# Mutating a minibinder against ribosomal protein eL27

The target is large ribosomal subunit protein eL27, from Theria.

Target sequence: MGKFMKPGKVALVLAGHYSGGKAIIMKNIDDGTSDRPYSHSLVAGIDCYPRKAIAAMGKKKIAKRSKIKSFVTVYNYNHLMPTRYSVDIPLNKTVISKDVFRDPALKRKARREVKVKFEERYKTGKNKWFFQKLWF

Starting binder sequence: SEESEDEEEEKEFKVITRVMKLYKKMMKKVRAEEAKVDSDEEKEKILDRALAILKKKYEEMLEEADAN

Computed backbone of the complex, before any changes:
């Protein structure tokens, strides 16, 4: 649980475009690769968080506020701060893999898979902290 | 137990909220220091050092919260 990176663990993004946001660790590459000779992680996270909806809103407006924009990317371990939170969202590891960065169509498919699964989980009301935007 | 889980989540939420407030302040200082140097390599070193300090502070805050 300490500094060990595990699939399913929630990490805070500390650098780059999505800094300040939350992401799920999908896969760790501890030894690096030839093109990334440092420890790095494949992550799936939230770019645009769902907004609160109240019962007075119409169903169409509630559905609009429940939409989630996701991302899939790779981060250096130093740019992630793992938390004690873990989530069990069933993300398809065949679709969401490092190979998707070679082909924009595969990357779009991976982002859609993440978006679909995040929205499904959000609608159940589970893992509320993960879907709540941090305000700081 | 359910009560134990709720208390643990609230404890970590408070710590994360505090550390991310520090992160915001720290990043303002990091951006100011990066503006004083010309090389991307030096900018990255400034950032990485600051992030290491932040991560250490987060771990210390979690340990302190566990002790209380």
């Amino acid at each position: 649980m300490g500094k060990f990176m595990k699939p399913g663990k929630v990490a805070l993004v500390l650098a780059g475009h999505y800094s300040g946001g939350k992401a799920i660790i999908m896969k760790n590459i501890d030894d690096g690769t030839s093109d990334r000779p440092y420890s790095h992680s494949l992550v799936a996270g939230i770019d645009c968080y769902p907004r609160k909806a109240i019962a007075a809103m119409g169903k169409k407006k509630i559905a609009k506020r429940s939409k989630i924009k996701s991302f899939v990317t790779v981060y250096n371990y130093n740019h992630l701060m793992p938390t004690r939170y873990s989530v069990d969202i069933p993300l398809n590891k065949t679709v969401i893999s490092k190979d998707v960065f070679r082909d924009p169509a595969l990357k779009r498919k991976a982002r859609r898979e993440v978006k679909v699964k995040f929205e499904e989980r959000y609608k159940t009301g589970k893992n509320k902290w993960f879907f709540q935007k941090l305000w700081f | 137990s359910e009560e134990s889980e709720d208390e643990e989540e609230e404890k970590e939420f408070k710590v994360i909220t505090r550390v991310m407030k520090l992160y915001k302040k720290m990043m303002k200082k990091v951006r100011a220091e990066e503006a004083k140097v010309d090389s991307d390599e030096e900018k990255e070193k400034i950032l990485d050092r600051a992030l290491a300090i932040l991560k250490k502070k987060y771990e210390e805050m979690l340990e302190e919260a566990d002790a209380n």

All structures and binding outcomes here are computed, not measured.

## Trial 1: Y58L

We begin with Y58L, which is predicted to weaken binding greatly. Y58, in the binder's second helix, lies against the target's M81. Leucine still reaches M81, so the contacts do not explain the loss, though a broad aromatic ring may cover methionine better. The starting design remains the incumbent.

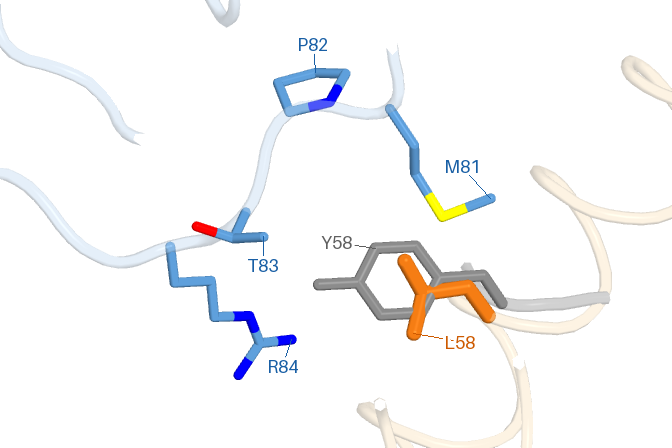
Y58L near the target's M81, P82, T83 and R84, with the old side chain gray, the new one orange and target residues blue. Only one of the repeated predictions is pictured each time, with dashes for its possible hydrogen bonds; the discussion ignores those that don't recur across predictions.

## Trial 2: E12R + Y58Q

According to the prediction, E12R + Y58Q binds far worse than the incumbent. E12, in the binder's first helix, normally rests against the target's R84 and Y85 and hydrogen-bonds to the R84 backbone. The variant cannot be placed reliably. Arginine may repel R84, but the loss of Y58 is also suspect. Neither mutation is kept.

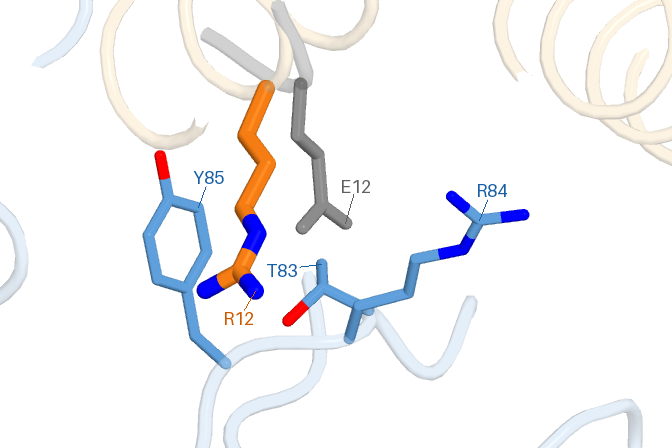
E12R, overlaid on the incumbent's pose, beside the target's T83, R84 and Y85.

## Trial 3: E12R + K21L + L54K + L62A

The predicted change for E12R + K21L + L54K + L62A is a large drop in binding. Again no dependable complex emerges. Besides repeating E12R, the set puts a charge where L54 meets the target's L14 and shortens L62, which meets the target's R84. K21 only grazes the target's F136. With several possible causes, the whole set is dropped.

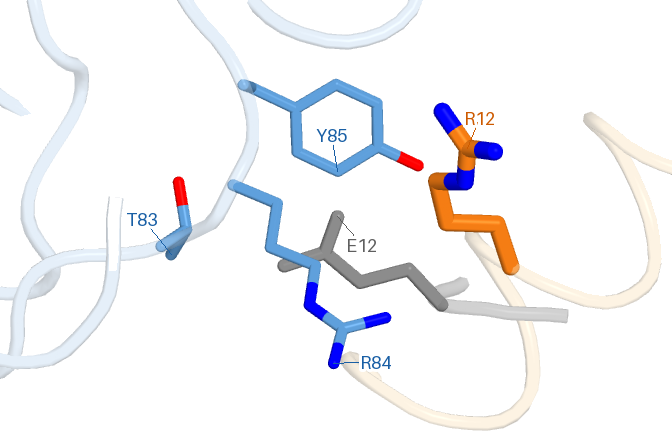
E12R, overlaid on the incumbent's pose, near the target's T83, R84 and Y85.

## Trial 4: M20F

Let's turn to M20F, which is predicted to hurt binding. The binder's M20 nestles against the target's L12 and F136. Phenylalanine keeps F136 but trades L12 for G20, while the binder's E12 and I16 lose the target's Y85. A rigid ring probably fits here less well than flexible methionine, which stays.

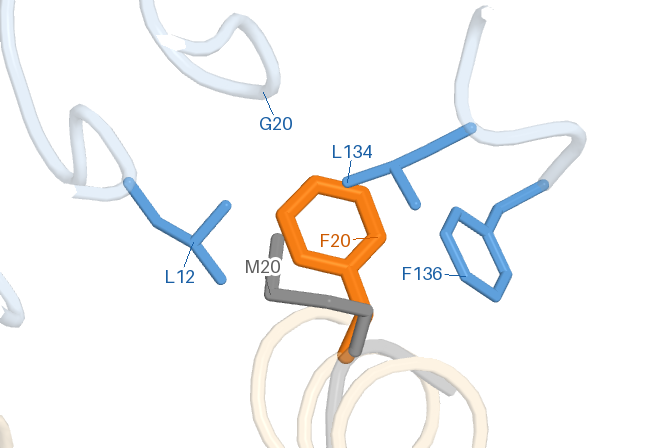
M20F among the target's L12, G20, L134 and F136.

## Trial 5: E9L

With E9L, predicted engagement of the target improves. The binder's E9 touches the target's Y85 and makes a backbone hydrogen bond with it. Leucine keeps the contact without the bond, and the binder's I16 loses Y85. A nonpolar side chain plausibly suits the aromatic ring better than a carboxylate does. This variant becomes the incumbent.

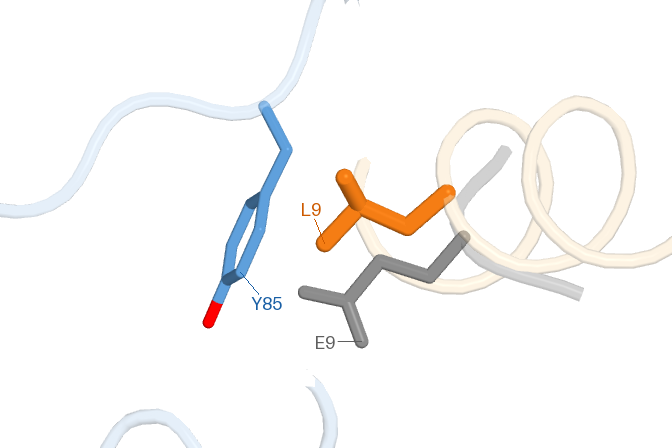
E9L beside the target's Y85.

## Trial 6: Y23R + D48N + Y58Q + E63A

Here Y23R + D48N + Y58Q + E63A is examined, and predicted binding is diminished. Arginine preserves Y23's contact and backbone hydrogen bond with the target's L14 and adds a bond to S19, but loses F136. N48 gives up the hydrogen bond to the target's H79, Q58 still meets its M81, and position 63 stays off the interface. Removing two aromatic rings may be the cost. Nothing carries forward.

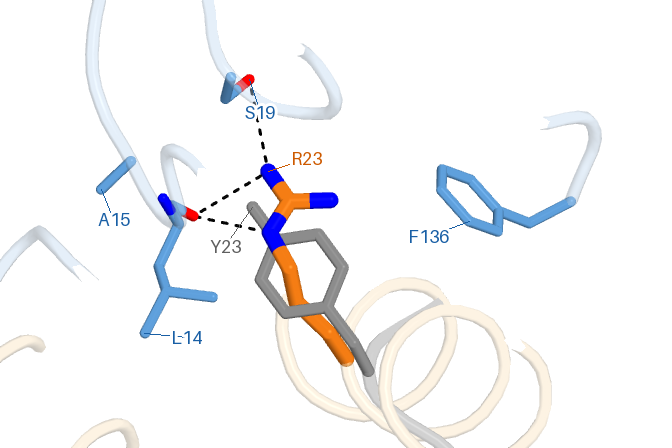
Y23R near the target's L14, A15, S19 and F136.

## Trial 7: E12D + Y23H + A52Q + L62I

The prediction has E12D + Y23H + A52Q + L62I binding about as well as the incumbent. D12 exchanges the backbone hydrogen bond to the target's R84 for a salt bridge. H23 keeps both interactions with the target's L14 but loses F136, while Q52 and I62 only brush its N78 and R84, respectively. Gains and losses may cancel, and the incumbent stands.

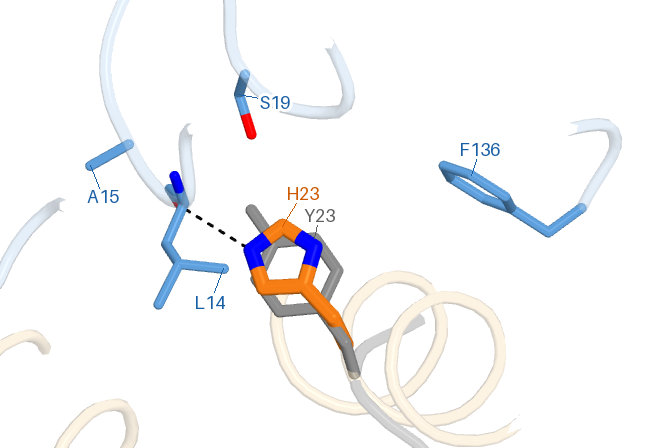
Y23H near the target's L14, A15, S19 and F136.

## Trial 8: E12H + F13A + Y23K + D48F

For E12H + F13A + Y23K + D48F, the computed change is a steep decrease in binding. H12 retains E12's contacts, but A13 scarcely reaches the target's Y85 and W129, both of which F13 covered. K23 loses the target's F136 and bonds to S19, as arginine did. F48 leans on the target's H79 without a hydrogen bond. No single mutation can be blamed, and none is kept.

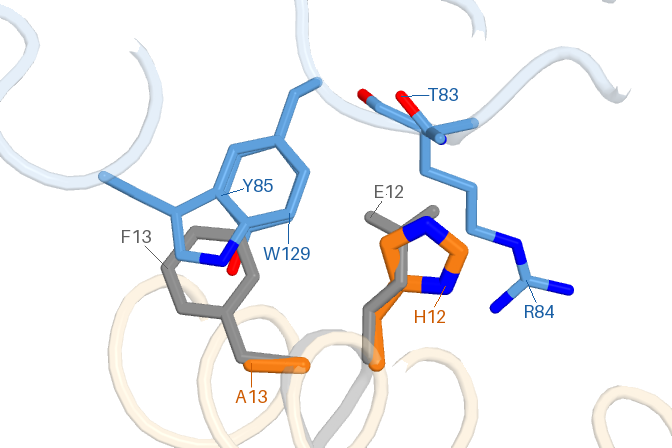
E12H + F13A near the target's T83, R84, Y85 and W129.

## Trial 9: F13A + D48N

Now consider F13A + D48N, which is predicted to help binding. A13 keeps the target's W129 and lets go of Y85. N48 replaces the hydrogen bond to the target's H79 with a contact to N78. The contacts offer no clear reason for the gain. Both mutations appeared earlier in losing sets, so a set's result need not apply to each member. The pair joins E9L in the incumbent.

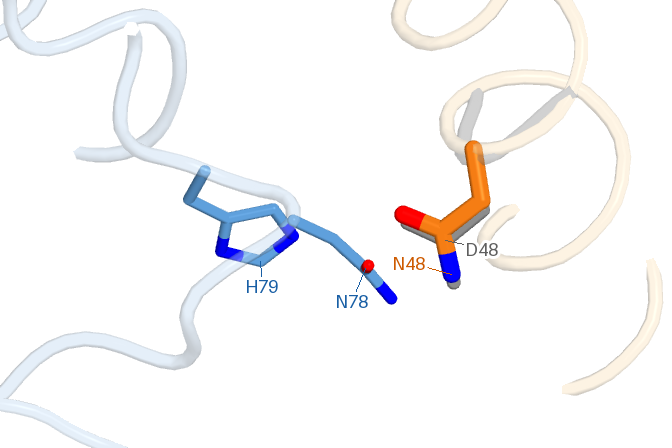
D48N beside the target's N78 and H79.

## Trial 10: I16L + M20I + L51T + L62W

Under I16L + M20I + L51T + L62W, modelled engagement falls sharply. L16 loses the target's L134, and I20 abandons its L12, L14 and F136 for L134 and W135. T51 swaps the target's H79 for a backbone hydrogen bond to N78, while W62 stays against R84. The binder's K21 and K24 also lose the target's F136. Shape seems to matter as well as hydrophobicity, and the set is discarded.

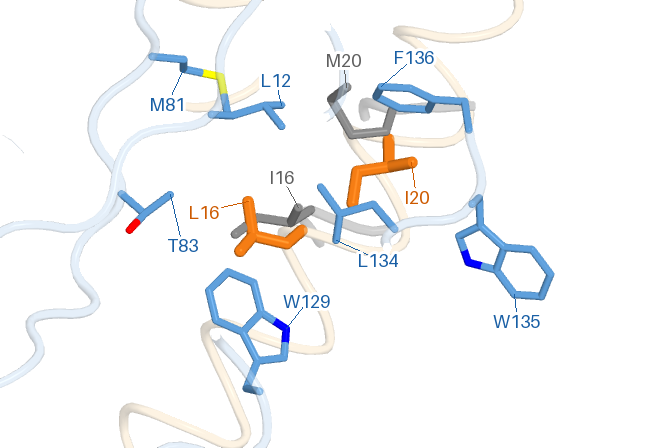
I16L + M20I among the target's L12, M81, T83, W129, L134, W135 and F136.

## Trial 11: T17Q

Next is T17Q, and predicted binding is essentially unaffected. The binder's T17 has no lasting partner, whereas the longer glutamine hydrogen-bonds to the backbone of the target's W135. Meanwhile the binder's K21 loses the target's F136. The new bond may do little more than replace one to water. It is not adopted here.

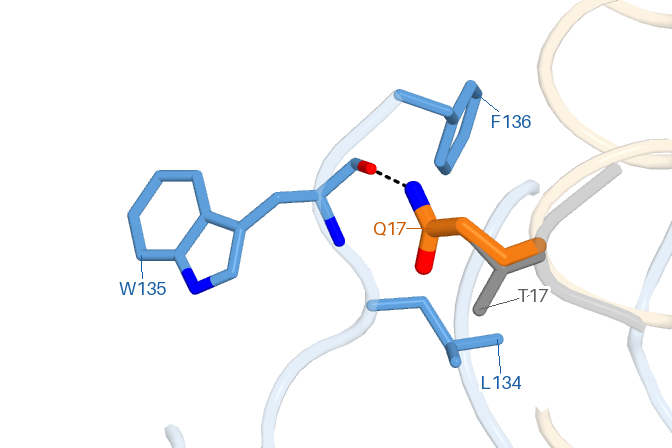
T17Q near the target's L134, W135 and F136.

## Trial 12: D6S

By the prediction, D6S binds much like the incumbent. Neither aspartate nor serine at this early position in the first helix engages the target, which probably explains the indifference. D6 stays.

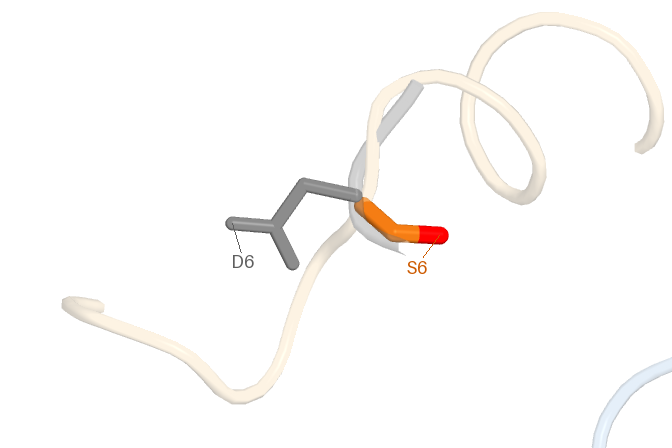
D6S, with no target residue close enough to be drawn.

## Trial 13: M20L + D66L

The expected change for M20L + D66L is a decrease in binding. L20 holds the target's F136 and gains L134, but loses L12 and L14. L66 touches the target's R84 yet cannot form D66's salt bridge. Either loss could matter, although every replacement of M20 so far has given up the target's L12. Both mutations are dropped.

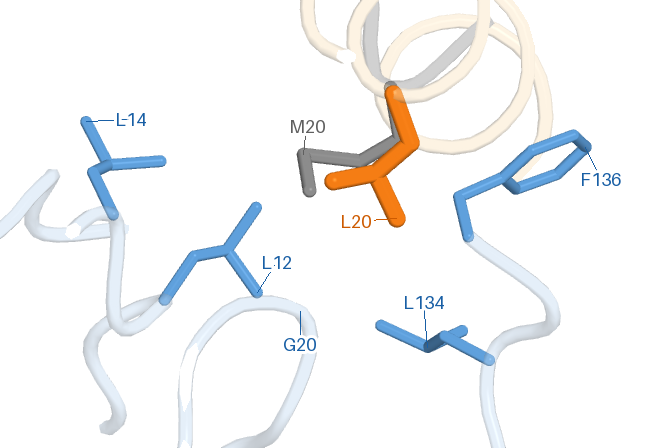
M20L among the target's L12, L14, G20, L134 and F136.

## Trial 14: E10D + L62M

Let's look at E10D + L62M, which is predicted to leave binding about the same. Position 10 remains out of contact, and methionine lies against the target's R84 as leucine did. The binder's K11 also comes near the similarly charged R84. These conservative swaps appear tolerated, but the incumbent is unchanged.

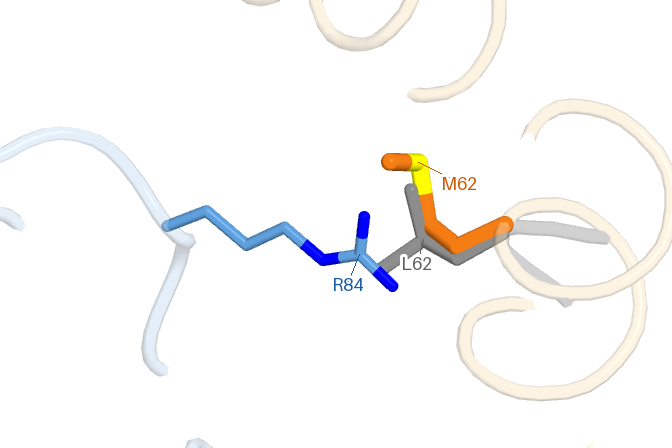
L62M beside the target's R84.

## Trial 15: E12T + K55A

The computed effect of E12T + K55A is greatly reduced engagement. The binder's K55 hydrogen-bonds to the backbone of the target's Y77, N78 and L80 and rests against M81. Alanine does none of this, and T12 keeps only a faint touch on the target's R84. Lysine's ammonium group suits the backbone carbonyls at a helix end, so its removal is a likely cause, though not an isolated one. The pair is rejected.

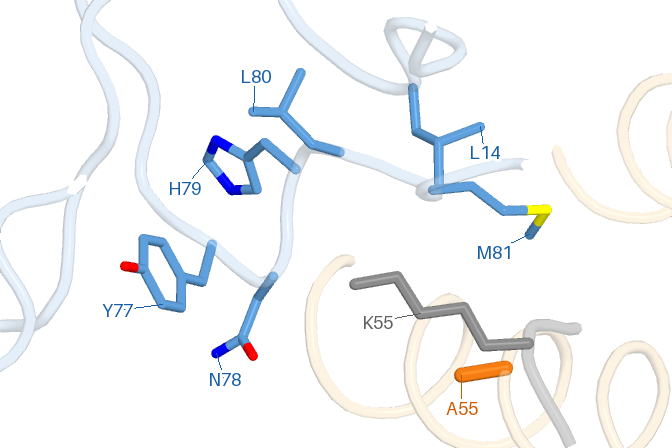
K55A near the target's L14, Y77, N78, H79, L80 and M81.

## Trial 16: E12H + I16E + R49K + A50G

Here we examine E12H + I16E + R49K + A50G, which lowers predicted binding. H12 stays against the target's R84. E16 gains a salt bridge to R84 and touches the target's L12 and W129, but loses T83 and L134. Burying a charge among nonpolar groups may cost more than the bridge repays. Positions 49 and 50 have no target partners, though glycine could loosen the helix. The incumbent holds.

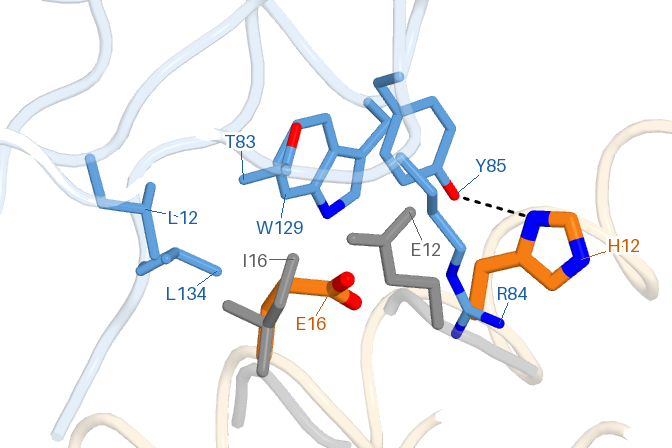
I16E + E12H near the target's L12, T83, R84, Y85, W129 and L134.

## Trial 17: E12R + L47R + L51M + Y58K

According to the prediction, E12R + L47R + L51M + Y58K binds far worse than the incumbent. No reliable arrangement is found, so new contacts cannot be read. The set adds positive charge beside the target's R84, at its M81 and near its A15 and H79, and alters L51's fit against the target's L14 and H79. Those charges may suit this surface poorly. Nothing is kept.

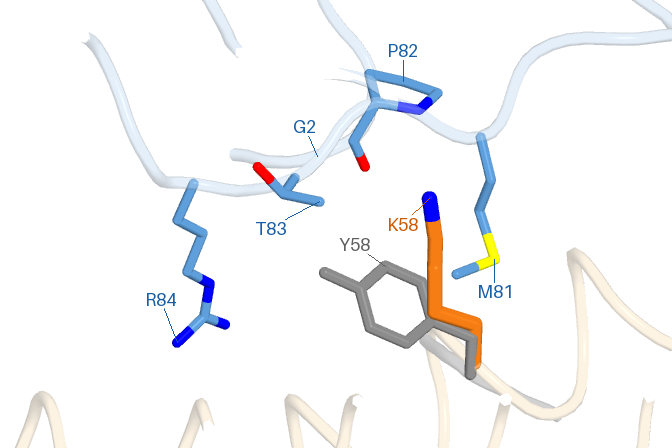
Y58K, overlaid on the incumbent's pose, near the target's G2, M81, P82, T83 and R84.

## Trial 18: E8L + E10R + E12R + L51D

The modelled change for E8L + E10R + E12R + L51D is a large loss of binding. E8 and E10 have no regular target partners, but L51D puts a carboxylate where leucine met the target's L14. Like every variant carrying E12R, this one has no trustworthy placement, which implicates that arginine without testing it alone. The set is discarded.

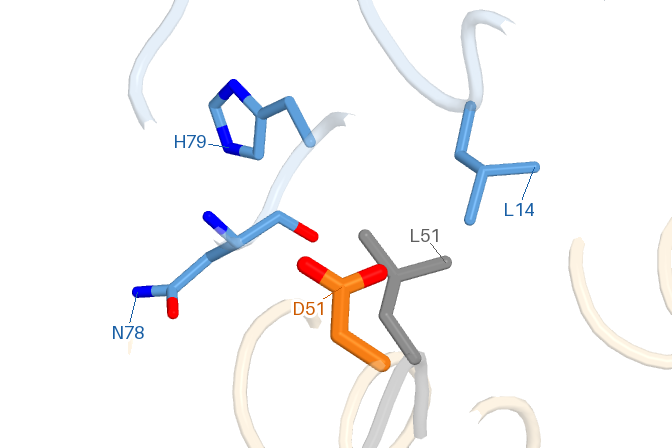
L51D, overlaid on the incumbent's pose, near the target's L14, N78 and H79.

## Trial 19: T17Q + M26L + E59Y + L62M

Consider T17Q + M26L + E59Y + L62M, which is predicted to help binding. Q17 again bonds to the backbone of the target's W135, M62 stays against its R84, and position 26 remains off the interface. Y59 reaches the target's M1, where glutamate had no partner. T17Q and L62M made little difference earlier, so this new nonpolar contact is an attractive explanation, but an unproven one. All four enter the incumbent.

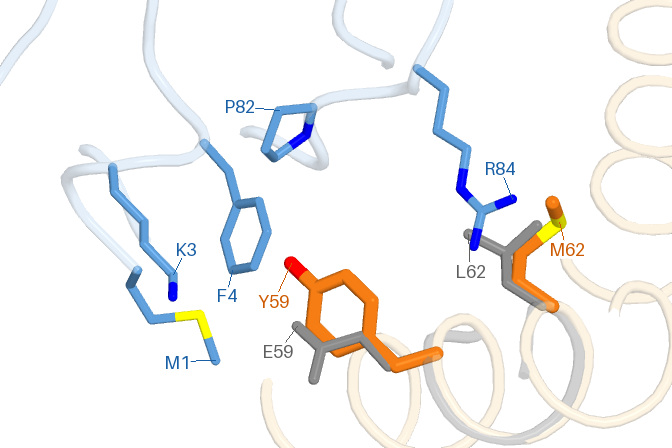
E59Y + L62M near the target's M1, K3, F4, P82 and R84.

## The final design

The best design carries E9L + F13A + T17Q + M26L + D48N + E59Y + L62M and is predicted to bind far better than the start, with a confidently modelled interface.

Final sequence: SEESEDEELEKEAKVIQRVMKLYKKLMKKVRAEEAKVDSDEEKEKILNRALAILKKKYYEMMEEADAN

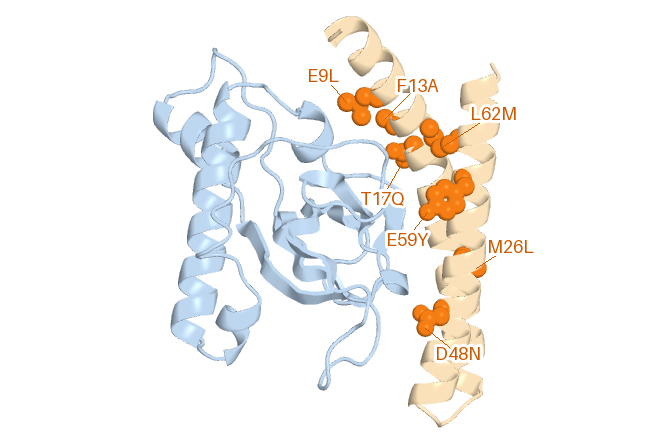
The final complex, with the target pale blue, the binder pale orange and side chains that differ from the start as orange spheres.

## What this target wants from a binder

On the binder's first helix, the predictions favor nonpolar side chains of particular shapes: leucine at 9 against the target's Y85, isoleucine at 16 against its W129 and L134, and methionine at 20 against its L12 and F136. Alanine can suffice at 13. Position 12 does best with an acid beside the target's R84, and position 23 with a ring, tyrosine or histidine, that bonds to the backbone of its L14.

On the second helix, they favor leucines at 51 and 54 against the target's L14, lysine at 55 for the backbone around its N78, and tyrosine at 58 over its M81. Beside the target's R84, a medium-sized nonpolar residue suits 62 and aspartate suits 66. Asparagine at 48 and tyrosine at 59 belong to improved designs, though neither was tested alone.

The predictions argue against arginine at 12, charges at the nonpolar contacts, removing K55, and replacing M20 or Y58. Of these, only M20F and Y58L were tested singly, so the other warnings are less certain.